Reading a minibinder's interface with a TraR/DksA family regulator

The surface that the binder covers on its target, a TraR/DksA family transcriptional regulator from Bacteroidota, is mostly helical. It runs along a pair of helices, where charged and nonpolar side chains mingle, and onto a patch near the C-terminus. The binder has 78 residues in three helices, and the first two face the target. All structures and binding outcomes here are computed from modelled interfaces, and none is measured.

Target sequence: MPELNKPEIRQKIKSEIQKTEKLISEYIELTQPIEPENAIGRISRMDAINNKSVTEAALRKAREKLDKLKFALSKIDEENFGICIQCKAPIPIGRLLIMPQSQTCVKCSC

Starting binder: SRREKRRQKIALAAMIIVLDDMLEYAERRGMSEKMLMKIKRLKEKVEEAHDLSRRERRRAIRRLRREIRRLAREVMRQ

Folding the sequences together gives this model.
């Protein structure tokens, strides 16, 4: 019944896009090799694998979030924006303000 | 050092992964908007730590690890 405050949600989406793009840039830098220092002990193979695994997971998650944010921004002016894609019920505005990339309501998120 | 800066940034990335998983879990469990905002605000602190000096970031990482552990216990009690 109340109209969504779309200008507020749009600003949240834009802010989250900027933060996510910055994180992606940081994570790309972390994927680049660094030269060993002179006091190289052998870096444990497990430490190197764990660091790479963390960096790759972070990058993948950030890119997925960025895609969802850009999709939400492209849809914000549509009448059906903020409607759950599964059950078609409205997504609570508090969830949209916290997680503007959300595409499902609480019930369908379970 | 350059290696310490890199280790700090990797630690921050790991914290982001944990907090994103925590936020997703809390969302799926239908936890309150207050709880979701708590998790989101802690994530924002981790994001902001990227811009700190190496010394300030070291201190922030110690504090943030404690805050994340405490919040995880609170979330799991729900």
């Amino acid at each position: 019944m109340p109209e969504l405050n779309k200008p507020e949600i749009r600003q949240k989406i834009k802010s989250e896009i900027q933060k996510t793009e910055k994180l992606i840039s940081e994570y790309i830098e972390l994927t680049q090799p660094i030269e060993p220092e002179n006091a190289i002990g052998r870096i444990s193979r497990m430490d190197a694998i764990n660091n790479k695994s963390v960096t790759e997971a972070a990058l993948r998650k950030a890119r997925e979030k960025l895609d969802k944010l850009k999709f939400a921004l492209s849809k914000i002016d549509e009448e059906n924006f903020g409607i759950c894609i599964q059950c078609k019920a409205p997504i609570p505005i508090g969830r949209l303000l916290i997680m503007p990339q959300s595409q499902t309501c609480v019930k369908c998120s379970c | 050092s350059r290696r310490e800066k890199r280790r700090q940034k990797i630690a921050l990335a790991a914290m982001i992964i944990v907090l994103d998983d925590m936020l997703e879990y809390a969302e799926r469990r239908g936890m309150s908007e207050k709880m979701l905002m708590k998790i989101k605000r802690l994530k924002e602190k981790v994001e902001e730590a990227h811009d700190l000096s190496r010394r300030e970031r070291r201190r922030a990482i110690r504090r943030l690890r404690r805050e994340i552990r405490r919040l995880a216990r609170e979330v799991m009690r729900q």

Each round changes binder residues in the parent sequence, the best design so far, and compares the variant with that parent.

Q: Binder I17 rests on target A57, A58 and K61, binder L36 on target I98, and binder K43 lies near the like-charged target K65. I17M + L36E + K43L: keep or toss, on predicted binding?

A: Toss; predicted binding is far worse. The variant has no reliable placement on the target, so its contacts cannot be read. Reshaping one nonpolar contact and charging another could both do harm, but the changes cannot be judged separately.

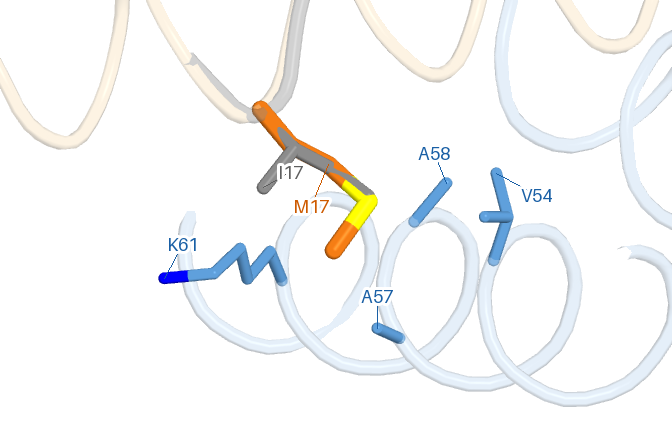
I17M laid onto the parent's pose beside target V54, A57, A58 and K61, with the old side chain gray, the new one orange and target residues blue. These views use one predicted model apiece and draw its polar contacts as dashes; only those that persist from model to model count as bonds in the text.

Q: Binder D21 forms a salt bridge with target K61, and binder E47 lies against target L23. Binder K40 pairs with target E16 and hydrogen-bonds to the backbone of target I98. With D21Q + K40M + E47Q, would the modelled binder hold on more firmly?

A: No, it is predicted to hold far less firmly, and the parent stays. Binder Q47 still meets target L23 and binder M40 leans on target I98, but both salt bridges and the hydrogen bond vanish. Binder I17 also loses target K61. The missing polar links are a likely cause.

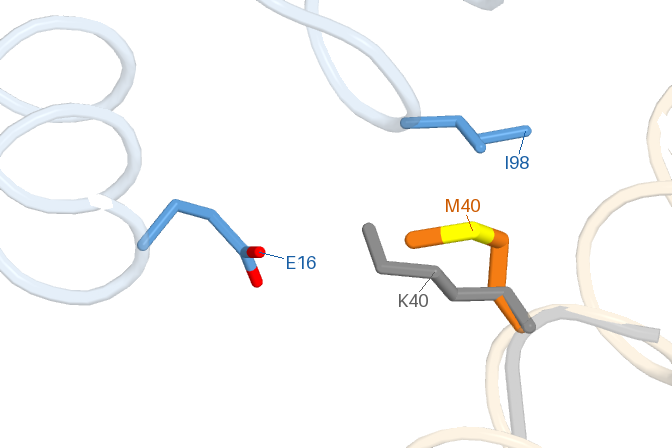
K40M with target E16 and I98.

Q: Binder R3 pairs with target E37, binder R6 touches target L30 and hydrogen-bonds to its backbone, and binder I17 sits by target A57, A58 and K61. Up, down or flat: predicted binding after R3K + R6Y + I17T?

A: Flat, so the parent stays. Binder K3 only grazes the target from A39 to R42, and binder T17 grazes target A58 and K61. Binder Y6 spreads over target L30, I43 and N51, which may offset those weaker contacts.

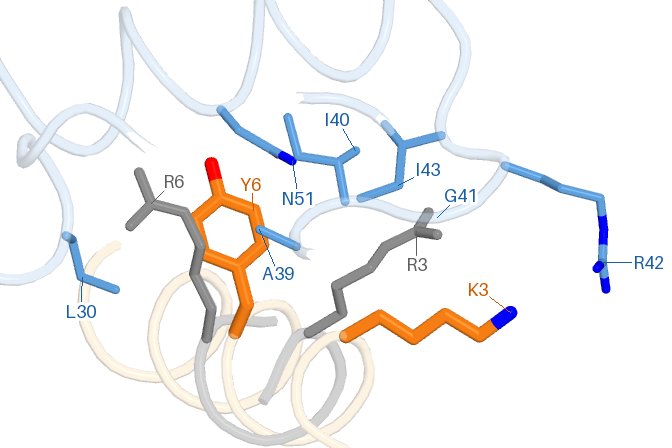
R6Y and R3K with target L30, A39 to I43, and N51.

Q: Binder K9 pairs with target E26 and lies along target L30, while binder R28 brushes target S109 and C110. K9Q + R28L: keep or toss, going by the prediction?

A: Toss; computed binding falls steeply, and no dependable bound arrangement emerges. Glutamine lacks the charge that pairs with target E26, a plausible cost, although R28L may share the blame.

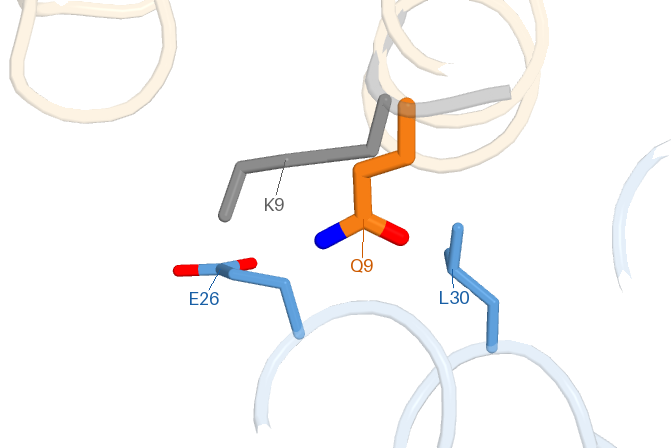
K9Q laid onto the parent's pose beside target E26 and L30.

Q: Binder R28 has only that light touch on target S109 and C110. Would R28Y alone give a firmer predicted hold?

A: No, the predicted hold is weaker, and the change is dropped. Binder Y28 settles against target C110, so closer contact need not mean a better design. A bulky ring may fit poorly at the tip of the target chain, though the contacts do not show why.

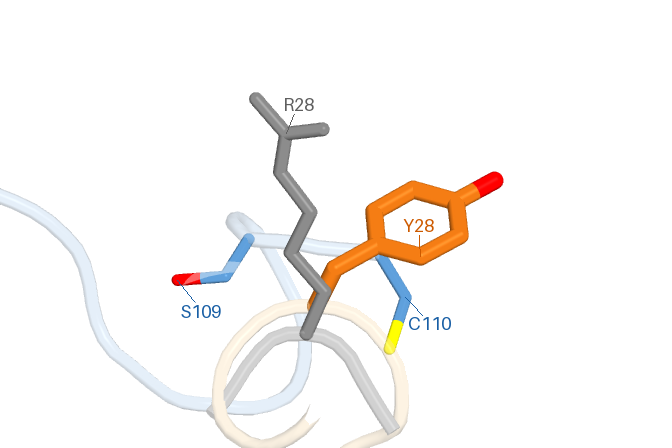
R28Y with target S109 and C110.

Q: Binder I17 covers target A57, A58 and K61, and binder R28 skims target S109 and C110. Up, down or flat: modelled binding after I17E + R28F?

A: Far down, with no trustworthy docked position, so the parent stays. Glutamate could in principle pair with target K61, but burying its charge against the target's alanines is probably costly. A ring at binder position 28 is also suspect after the previous round.

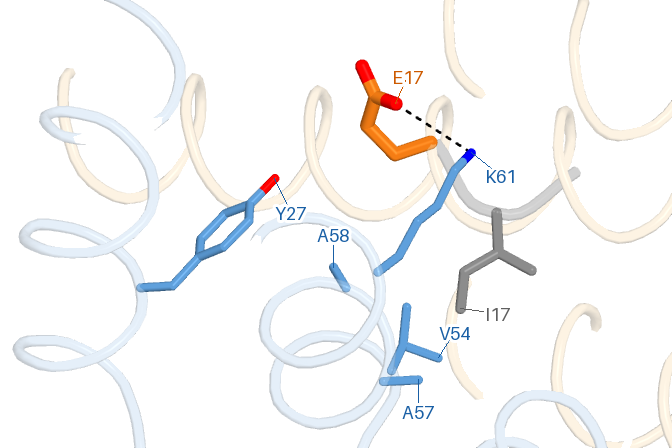
I17E with target Y27, V54, A57, A58 and K61.

Q: Binder R6 holds target L30 by packing and a backbone hydrogen bond, binder I17 meets target A57, A58 and K61, and binder R28 brushes target S109 and C110. R6Q + I17S + R28Q: keep or toss, as computed?

A: Toss; predicted binding worsens greatly. Binder Q6 shifts to target I34, binder S17 hydrogen-bonds to target K61, and binder Q28 stays marginal. New contacts elsewhere, including a salt bridge from binder E47 to target K19, do not rescue it. Giving up cover on target L30 and the alanines together may explain the fall.

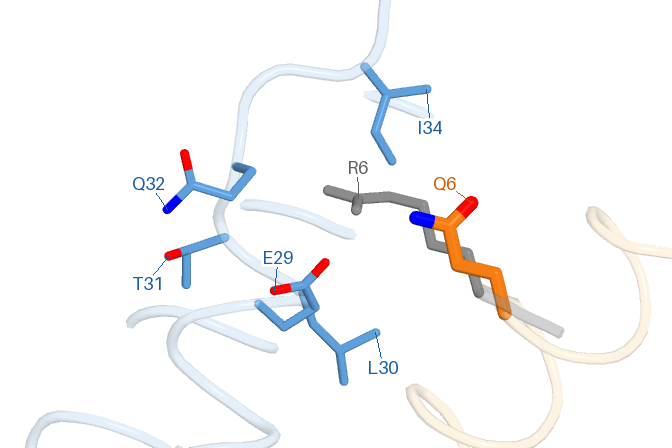
R6Q with target E29, L30, T31, Q32 and I34.

Q: Binder S1, at the start of the chain, has no lasting contact with the target. Would S1N be expected to tighten the hold?

A: No, the expected hold is about as firm as before, and the parent stays. Binder N1 finds no steady partner either, as one might expect of a small polar residue on a free end.

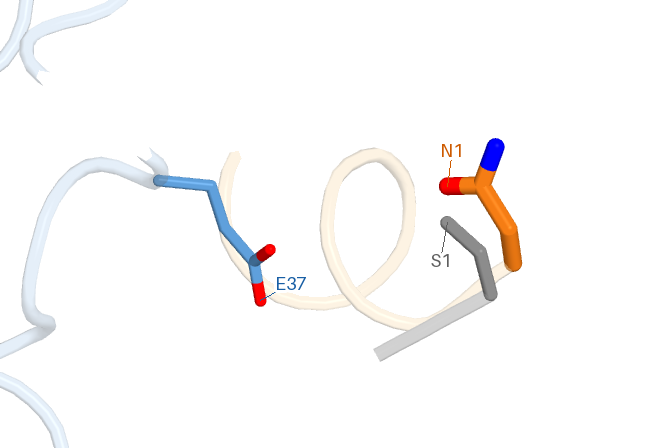
S1N with target E37.

Q: Binder H50, on the second helix, lies against target E26. Up, down or flat: predicted binding after H50F?

A: Up, and this variant becomes the parent sequence. Binder F50 keeps target E26 and reaches target L23. Binder I16 also meets that leucine, and binder R28 closes on target S109. The gain belongs to this single change, probably because a nonpolar ring covers the target's leucine better than the more polar histidine.

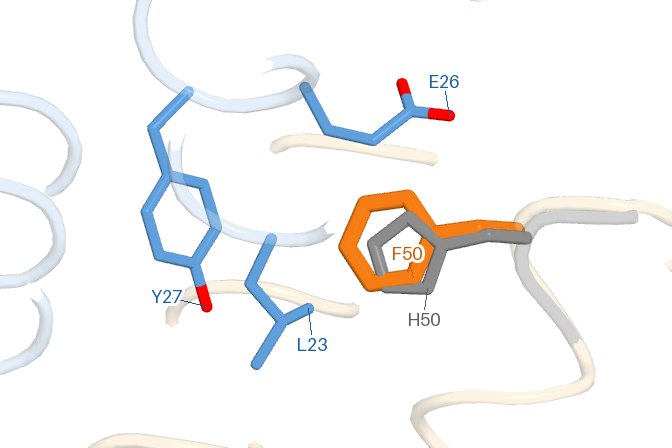
H50F with target L23, E26 and Y27.

Q: Binder A14 grazes target V54, binder E33 lies on target G94 and I98, and binder M37 touches target I98. A14G + E33F + M37L: keep or toss, on modelled binding?

A: Keep; predicted binding improves, and all three enter the parent sequence. Each new residue has the same partners as the old one. Binder L23 gains target I98, binder E27 trades target M99 for V106, and binder F50 gains target Y27, while binder D21 loses its salt bridge and binder R28 loosens from target S109. Phenylalanine plausibly suits the nonpolar target I98 better than glutamate does, but its share is not isolated.

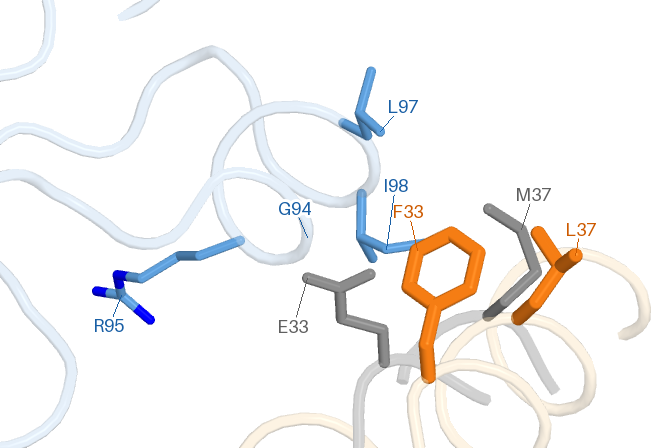
E33F and M37L with target G94, R95, L97 and I98.

Q: Binder L37 now sits against target I98. Would L37A make the computed grip firmer?

A: No, the computed grip is much the same, so leucine stays. Binder A37 hardly reaches target I98, and binder R28 gains a hydrogen bond to the backbone of target S109. Other binder residues also cover target I98, which may make this contact dispensable.

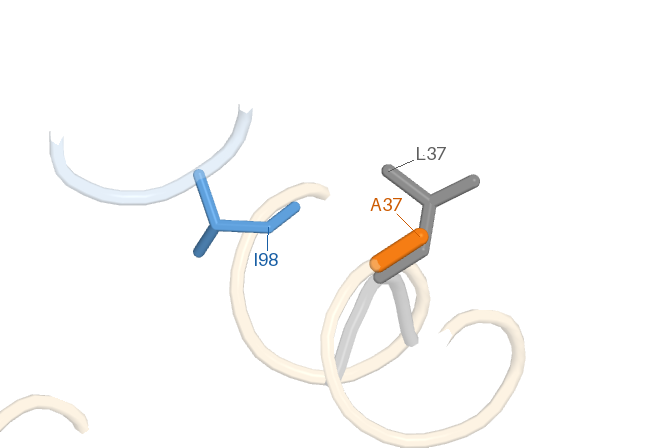
L37A with target I98.

Q: Binder D20 has no steady partner on the target. Up, down or flat: expected binding after D20E?

A: Flat, and the parent stays. The longer binder E20 just reaches target K61 and K65, without a salt bridge. Binder E27 regains target M99, while binder F50 loses target Y27. Merely approaching opposite charges seems to add little.

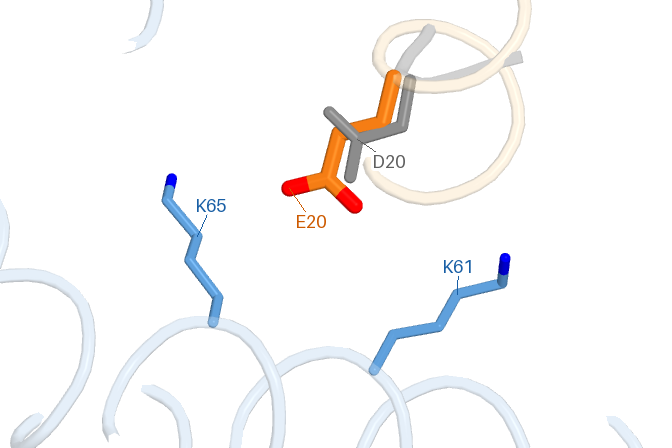
D20E with target K61 and K65.

Q: Binder R77, on the third helix, makes no regular contact with the target. R77A: keep or toss, by the prediction?

A: Either; predicted binding is essentially unaffected, and the parent is retained. Binder A77 is also out of contact, so the interface probably feels little of the swap.

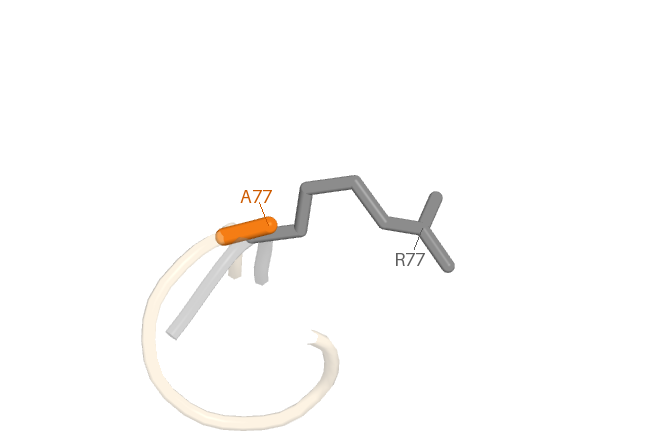
R77A, with no target residue near enough to draw.

Q: Binder E27 forms a salt bridge with target R95 and touches target V106, while binder R62 has no steady target contact. With E27M + R62A, would the modelled binder hold on more firmly?

A: No, about as firmly in the model, and neither change is kept. Binder M27 lies on target R95, I98 and M99, and binder A62 stays clear of the target. Nonpolar contact seems to make up for the lost salt bridge.

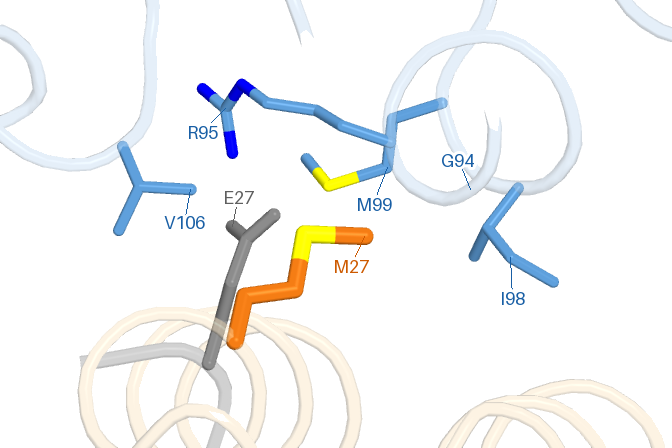
E27M with target G94, R95, I98, M99 and V106.

Q: Binder E27 still pairs with target R95 and touches target V106, and binder L36 now only skims target I98. Up, down or flat: predicted binding after E27F + L36N?

A: Up, and both join the parent sequence. Binder F27 spans target G94, R95, I98, M99 and V106, while binder E24 takes over the salt bridge to target R95. Binder N36 remains marginal. The broad ring, filling the patch more fully than methionine, is the likelier source of the gain, though it is not tested alone.

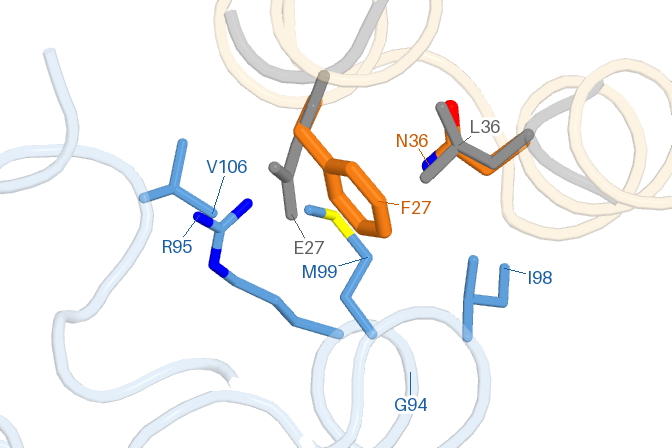
E27F and L36N with target G94, R95, I98, M99 and V106.

Q: Binder K9 pairs with target E26 and lies on target L30, binder E24 pairs with target R95 and touches target M99, and binder E47 meets target L23. K9S + E24Q + E47A: keep or toss, on computed binding?

A: Toss; predicted binding collapses, and the variant has no convincing placement. These changes remove the charges behind salt bridges at both ends of the site and shorten a side chain that covers target L23. Any of those losses could contribute.

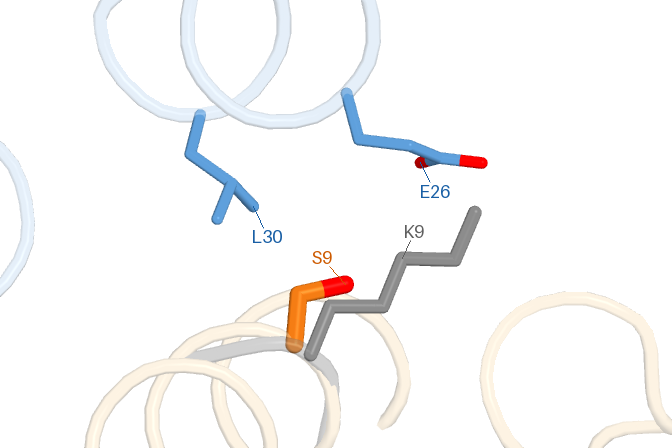
K9S laid onto the parent's pose beside target E26 and L30.

Q: Binder R28 now hydrogen-bonds to the backbone of target S109 and touches target C110, while binder L37 brushes target I98. Would R28Q + L37F give a firmer predicted hold?

A: No, the predicted hold is similar, and the parent stays. Binder Q28 preserves the hydrogen bond and binder F37 leans on target I98, while binder K40 comes near the like-charged target K65. With alanine and phenylalanine both tolerated, size seems to matter little at binder position 37.

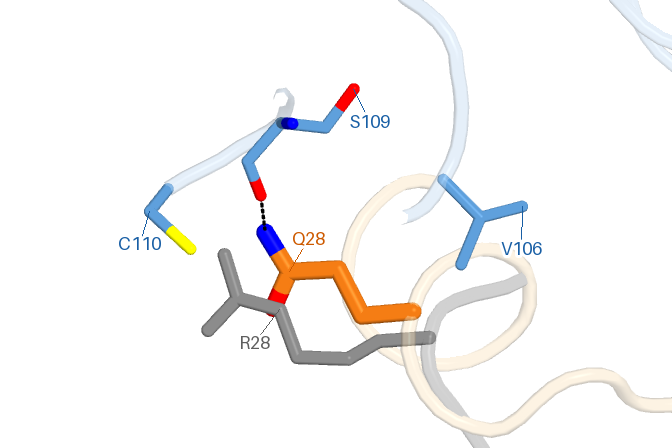
R28Q with target V106, S109 and C110.

Q: Binder R28 retains its hydrogen bond to target S109 and its contact with target C110. Up, down or flat: modelled binding after R28V?

A: Flat, so arginine stays. Binder V28 touches target C110 without the hydrogen bond, suggesting that neither that bond nor the charge is essential in this parent.

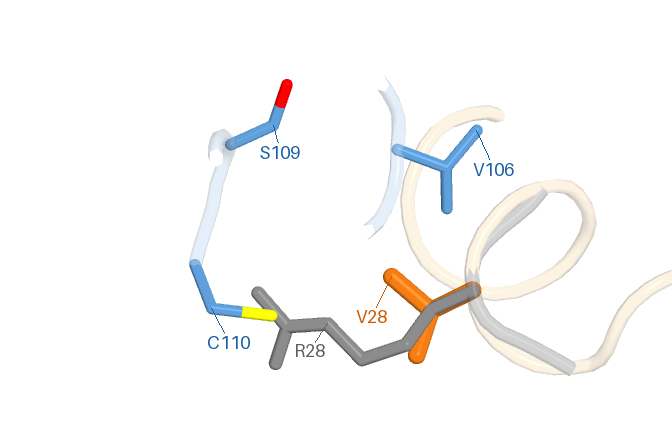
R28V with target V106, S109 and C110.

The best design overall carries A14G + E27F + E33F + L36N + M37L + H50F. It is predicted to bind far better than the starting binder, with a confidently modelled interface.

Final binder: SRREKRRQKIALAGMIIVLDDMLEYAFRRGMSFKMNLKIKRLKEKVEEAFDLSRRERRRAIRRLRREIRRLAREVMRQ

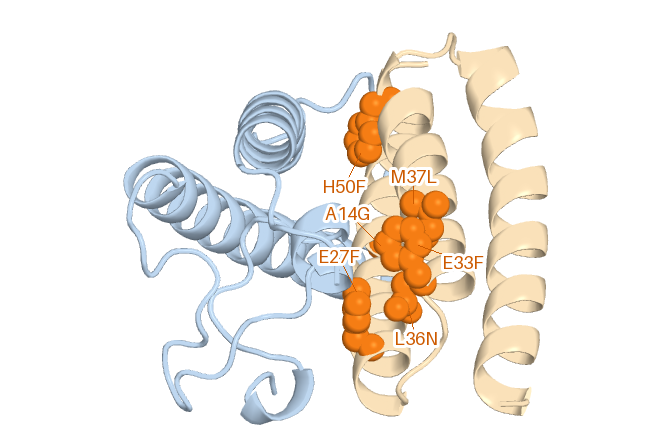
The whole final complex, with the target pale blue, the binder pale orange and side chains that differ from the start as orange spheres.

The predictions favor broad nonpolar side chains on two parts of this target. One is target L23, E26 and Y27, covered by binder F50, the only gain traced to a single change. The other is target G94, R95, I98, M99 and V106, covered by binder F27 with help from binder F33 and L23. Along the target's helices, binder I10 and I17 supply further nonpolar contact, and binder position 6 appears to suit a large residue that reaches target L30.

They also favor keeping complementary charges around those patches: binder K9 with target E26, binder K40 with target E16, and binder E24 with target R95. Every variant that removes one of these fares far worse in the models, though always alongside other changes.

The predictions argue against an aromatic ring at binder position 28 and, less certainly, against glutamate, serine or methionine at binder position 17, where threonine is tolerated in one combination. They show little to gain from the changes tried at binder positions 1, 20, 62 and 77, or from resizing binder position 37.